Engineer: The target is a bacterial nucleotidyltransferase: MNAPLLDRLGTTDDDIADFCRTWKIVRFELFGSVLRDDFDAKSDIDILVTFAQQARWRFADLLDMEDDLKRMFGREVDLVERPLLEQSPNWIRRRAILESATQVYASA

The starting nanobody, numbered sequentially rather than by an antibody scheme, is: EVQLVESGGGLVQPGGSLRLSCAASGFALDDNNLIHWVRRAPGKGEELVARLRPALLITYYADSVKGRFTISADISKNTAYLQMNSLRVEDTAVYYCARRRSYLGGISSGKSDLHWGQGTLVTVSS

Computed backbone of the complex, before any changes:
Amino acid sequence: MNAPLLDRLGTTDDDIADFCRTWKIVRFELFGSVLRDDFDAKSDIDILVTFAQQARWRFADLLDMEDDLKRMFGREVDLVERPLLEQSPNWIRRRAILESATQVYASA
Amino acid sequence: EVQLVESGGGLVQPGGSLRLSCAASGFALDDNNLIHWVRRAPGKGEELVARLRPALLITYYADSVKGRFTISADISKNTAYLQMNSLRVEDTAVYYCARRRSYLGGISSGKSDLHWGQGTLVTVSS
């Protein structure tokens, strides 16, 4: 549980779990400024997600997903798929993100 | 102010290759952006073909094009590309370039509306 982090986002564990179940997300992690002291009222929310293996999304679904999060957090969001990040050749940014990411939700 | 201009479409035989270009203006490709290639075929609806995050060099490909298509960018020309190899009749579609601003690292936001090019037609036919 990350109560101070979720308070920062204006949300709850239950809301994030409901969102993840709706969008077949098996792992939801935060990274970037939301984890740091320089997080402010203008900061965006950087999110790593892992989708269930069977999940298939059209382009419009991806936009709807981001809009749901934007309404939940009251902020712009950026969704990055963890399996795609893990294949990034930009090893410096890949390592920085993966080492700092904080898990908020995981399915059983 | 943001503009995307696609080019490179045309008629090609099955097994052939084409390279689509998406010339961008009003933003720099190496900024935090998501660049998409989306295709629309008769009776098939809209399909996300490929997506690039230039800042992270992360790519996504639809299962239907994996191993055949490659998305890339030339930062010096502010242009994204879709290299399409081993083309099939079912790849026939209008291909659109689309851009959404990406906000990595908590950088303060601008508006991140989705911007579309006008599309370029690819016809794969013998």

Analyst: Every structure and binding outcome here is predicted, not measured.

Engineer: If you try K111P in the binder, what do you anticipate for binding?

Analyst: A predicted improvement, so it becomes the incumbent. Neither lysine nor proline at this CDR3 position steadily contacts the target. Proline may stiffen the loop, but the contacts don't explain the gain.

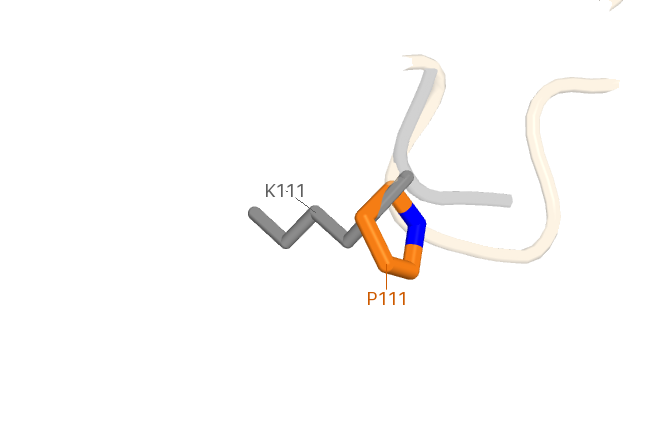
K111P has no target residue near enough to draw; close-ups show old side chains gray, new ones orange and target residues blue. Each close-up shows one of several predicted models, with close polar atoms joined by dashes; the text follows the consensus of the predictions, so the two can differ.

Engineer: Is the effect of Y103H, G105Y and I107T on affinity positive, negative or null?

Analyst: Null, as modelled; the incumbent stays. In CDR3, His103 keeps tyrosine's contacts and adds a hydrogen bond to target Asp44. Tyr105 trades a backbone hydrogen bond to target Asp46 for packing against Arg93, while Thr107, like isoleucine, only grazes Asp44. Gains and losses may cancel.

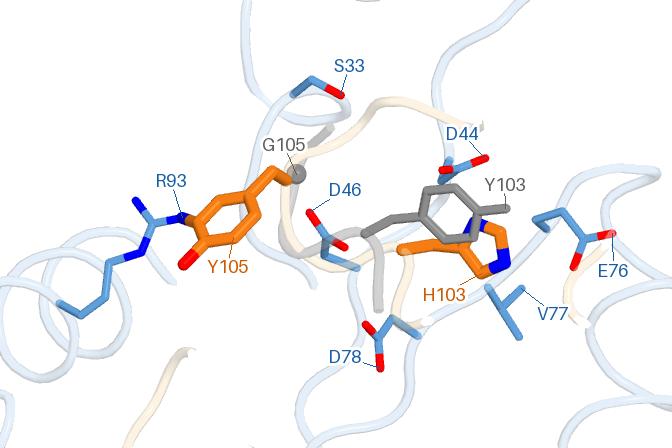
Y103H and G105Y, with target Asp44, Asp46, Asp78 and Arg93.

Engineer: Any binding penalty from I58Y, Y103R and G105H?

Analyst: Yes, a large predicted penalty. Tyr58 in CDR2 still finds hydrophobic partners, but Arg103 and His105 lose steady contact, including backbone bonds to target Asp78 and Asp46. CDR3 may be dislodged, though no single change can be blamed.

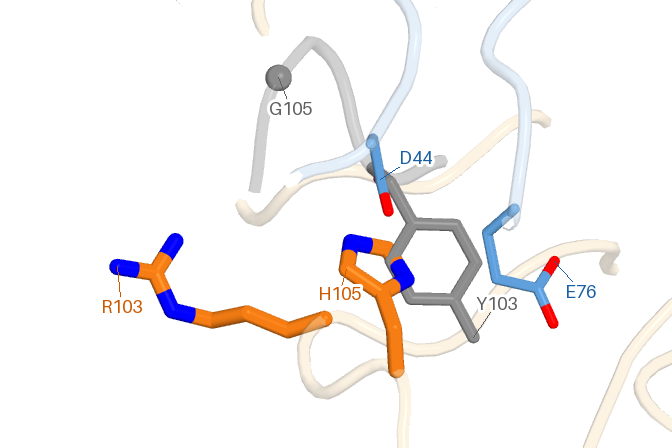
Y103R and G105H near target Asp44 and Glu76, with the old binder laid onto the new pose.

Engineer: Tell me if R100Y compromises binding.

Analyst: Yes, severely, in the prediction. Arg100 in CDR3 forms a salt bridge with target Glu66, which neutral tyrosine cannot replace. That loss is a plausible cause, but the variant cannot be placed reliably on the target.

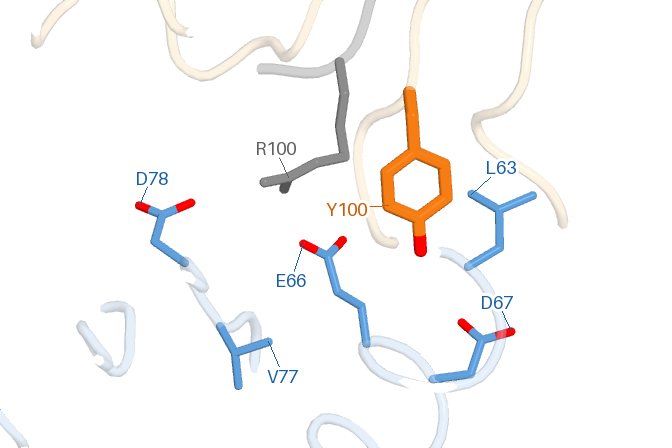
R100Y, with target Leu63, Glu66 and Asp67.

Engineer: What do you anticipate from A55G?

Analyst: Essentially no change in predicted binding. This CDR2 position hydrogen-bonds to target Asn90 through its backbone, as glycine also does, so alanine's methyl group seems dispensable.

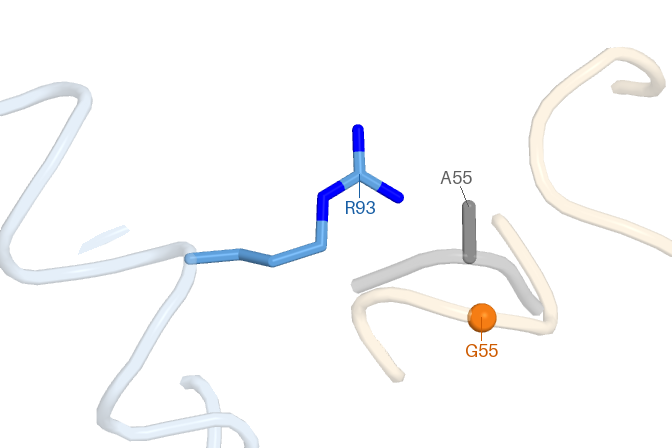
A55G, with target Arg93.

Engineer: Is Y103H alone positive, negative or null for affinity?

Analyst: Null, by prediction. Histidine loses tyrosine's packing against target Glu76 but still rests against Asp44 and keeps the backbone bond to Asp78. A smaller ring apparently suffices.

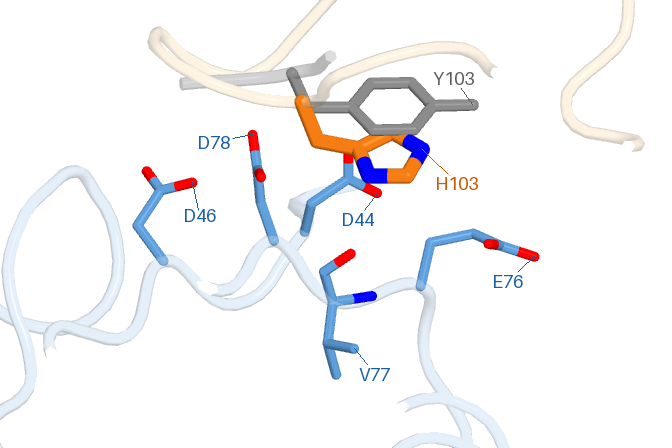
Y103H, with target Asp44, Glu76 and Asp78.

Engineer: Any penalty from R53S?

Analyst: Yes, a large loss of computed affinity. Arg53 in CDR2 makes a salt bridge to target Asp78 and a hydrogen bond to the backbone of Leu79. Serine keeps neither, presumably because it lacks both charge and reach.

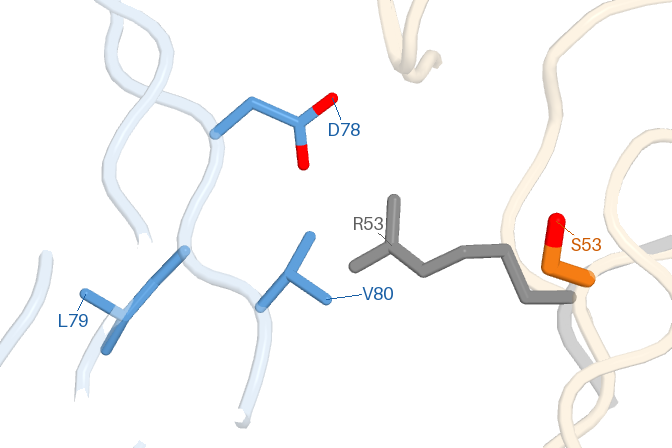
R53S, with target Asp78, Leu79 and Val80.

Engineer: Tell me if G105F compromises binding.

Analyst: No, predicted binding is intact. The backbone bond to target Asp46 disappears and phenylalanine only brushes Arg93, but binder Leu104 now lies against Asp46, perhaps compensating.

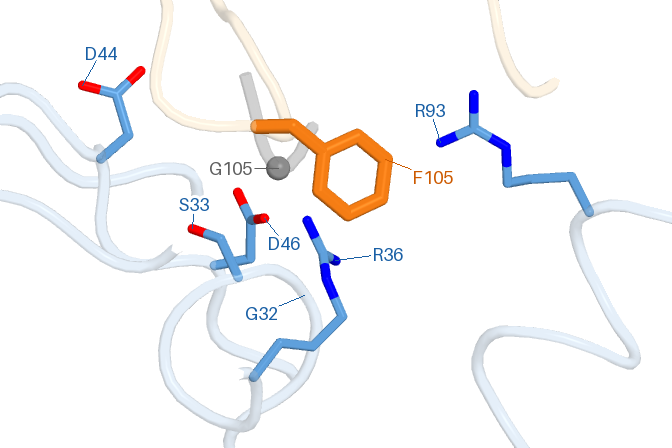
G105F, with target Asp44, Asp46 and Arg93.

Engineer: What would you expect from G110E?

Analyst: Essentially the same modelled binding. Gly110 in CDR3 has no steady partner, and glutamate scarcely reaches target Glu76, so their like charges appear to matter little.

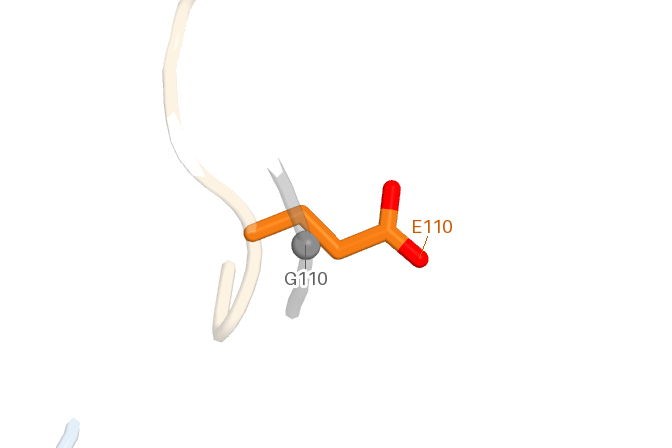
G110E, with no target residue close enough to draw.

Engineer: Is the effect of I107R positive, negative or null?

Analyst: Null for predicted affinity. Where isoleucine skims target Asp44, arginine forms a salt bridge with Asp40. The cost of taking charges out of water may offset the attraction.

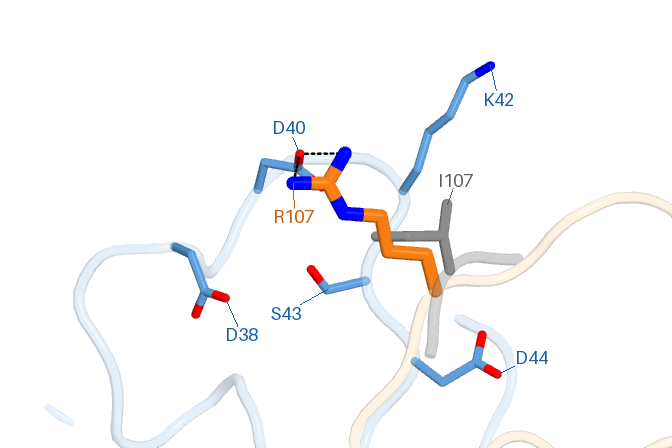
I107R, with target Asp40 and Asp44.

Engineer: Does A55L carry a binding penalty?

Analyst: Yes, a predicted one. The backbone bond to target Asn90 survives, so the contacts don't explain it. Since glycine and alanine do equally well, the position may prefer small residues.

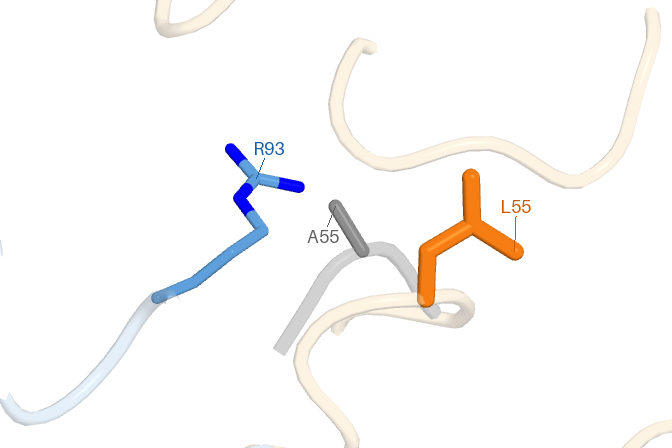
A55L, with target Arg93.

Engineer: Tell me whether G106R compromises binding.

Analyst: Yes, modelled binding weakens. Gly106 in CDR3 lightly touches target Ser43, Asp44 and Asp46, whereas arginine finds no lasting partner despite the nearby acids. The loop may need glycine's small size or flexibility.

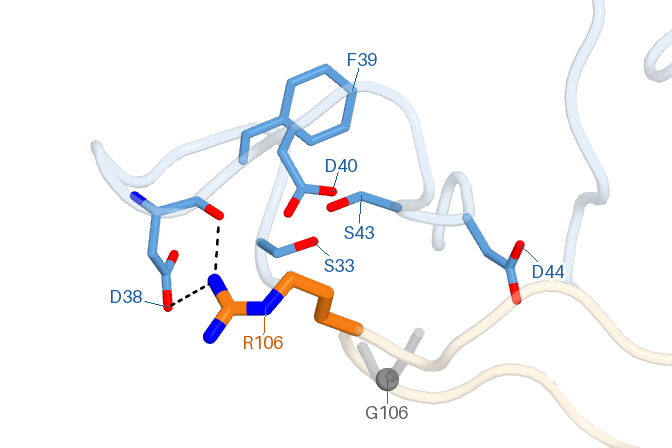
G106R, with target Asp40, Ser43 and Asp44.

Engineer: If you try R51K, what do you anticipate?

Analyst: A decline in predicted binding. Arg51 in CDR2 has a salt bridge with target Glu81, which lysine hardly touches. The charge is unchanged, so arginine's reach and forked tip probably matter.

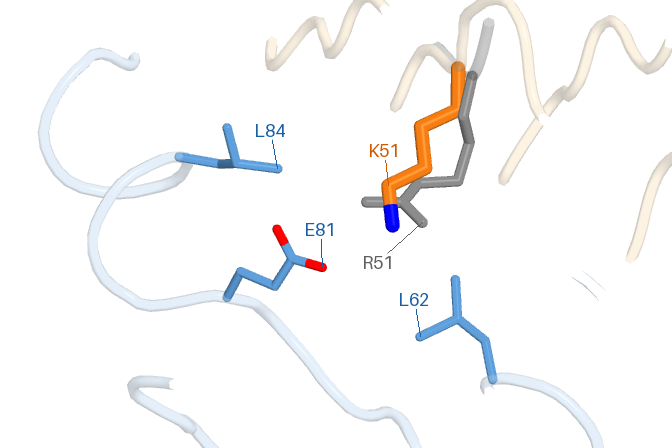
R51K, with target Leu62, Glu81 and Leu84.

Engineer: Are L56H, G105L and G106Y together positive, negative or null?

Analyst: Strongly negative for predicted affinity, with no trustworthy placement to show new contacts. In the incumbent, CDR2's Leu56 nestles against target Leu85 and Arg93, with a backbone bond to Ser88. Polar histidine may fit poorly, and losing Gly106 is also suspect, but this round cannot separate the changes.

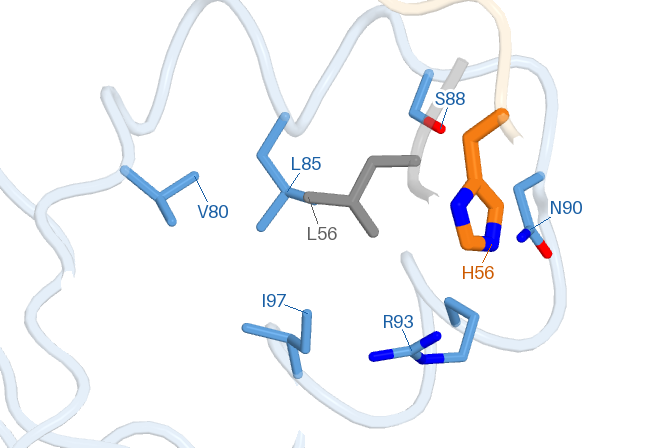
L56H, laid onto the earlier design's pose, with target Leu85, Ser88 and Arg93.

Engineer: Any binding penalty from L57E, I107H and S112N?

Analyst: None; it's a predicted bonus, and all three join K111P in the incumbent. Glu57 in CDR2 sits against target Pro89, as leucine does. His107 gains a hydrogen bond to target Asp40 and packing against Asp40 and Lys42, while Asn112 in CDR3 loses serine's hydrogen bond to target Glu76. Histidine plausibly suits that polar loop, but its contribution isn't isolated.

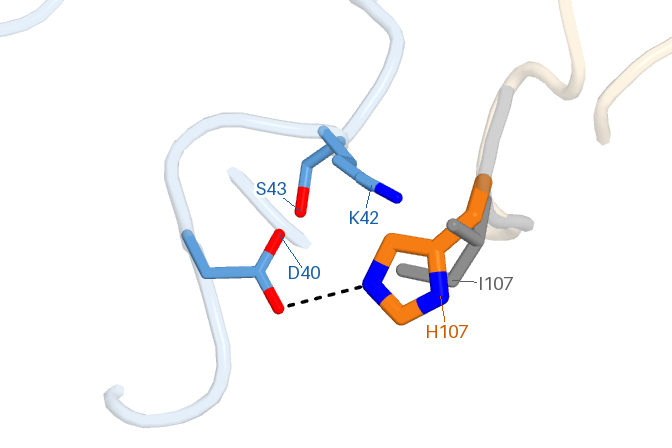
I107H, with target Asp40, Lys42 and Ser43.

Engineer: Tell me if P54I compromises binding.

Analyst: It doesn't; it strengthens predicted binding and is carried forward. Neither residue steadily contacts the target. Neighbouring Arg53 gains packing against target Val80, while binder Tyr103 loses its contacts with Asp44 and Asp78. Removing proline may let CDR2 settle differently, though the contacts give no clear explanation.

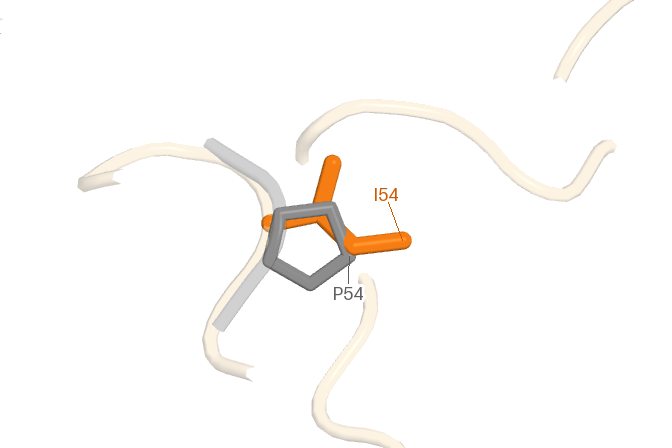
P54I, with no target residue close enough to draw.

Engineer: What outcome do you anticipate for N112K?

Analyst: Essentially no change in computed binding, so Asn112 stays. Asparagine just grazes target Glu76, whereas lysine forms salt bridges with Asp44 and Asp78. However, binder His107 and Ser108 lose hydrogen bonds to target Asp40 and Lys42, possibly cancelling the gain.

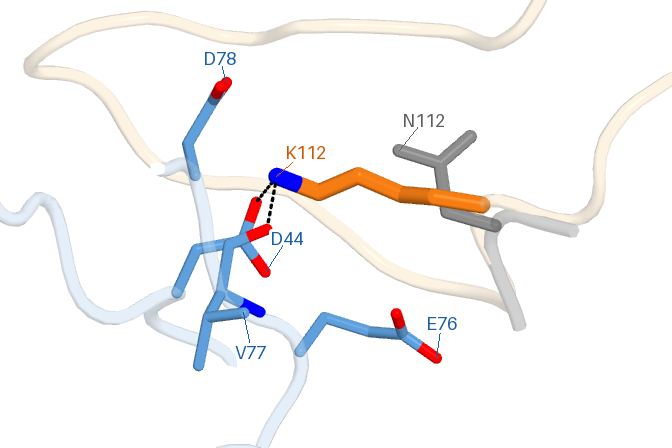
N112K, with target Asp44, Glu76 and Asp78.

Engineer: Which design is best overall?

Analyst: The one carrying P54I, L57E, I107H, K111P and S112N. Its interface is confidently modelled, and it is predicted to bind far better than the start: EVQLVESGGGLVQPGGSLRLSCAASGFALDDNNLIHWVRRAPGKGEELVARLRIALEITYYADSVKGRFTISADISKNTAYLQMNSLRVEDTAVYYCARRRSYLGGHSSGPNDLHWGQGTLVTVSS

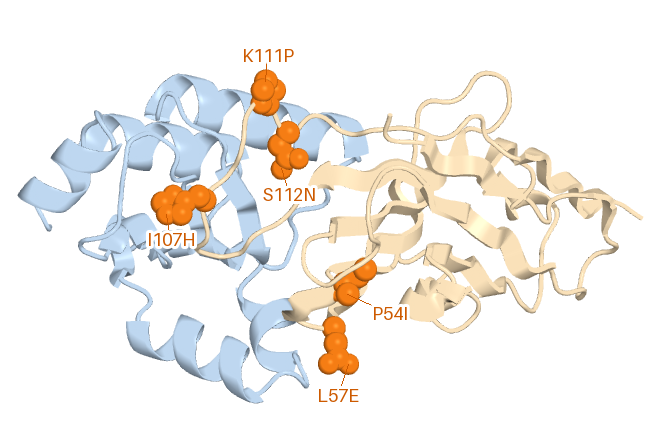
The final complex, with the target pale blue, the binder pale orange and side chains that differ from the start as orange spheres.

Engineer: What does this target want from a binder?

Analyst: The predictions favor arginines at binder positions 51, 53 and 100, paired with target Glu81, Asp78 and Glu66 respectively. They also retain hydrophobic packing, with binder Leu56 and Ile58 against target Leu85 and Leu84, and binder His36, Val38, Leu48, Leu114 and Trp116 around target Phe59, although no round tests those individually.

Elsewhere in the binder, they favor a small residue at 55 and glycine at 106, and accept tyrosine or histidine at 103 and an aromatic ring at 105. Ile54 and Pro111 help without steady contact, perhaps through loop shape, and His107 is favored in company with Glu57 and Asn112.

They argue against replacing those arginines, even with lysine at 51, and against bulk at 55 or 106. Extra positive charge is no shortcut either: new salt bridges from 107 or 112 leave predicted binding about where it is.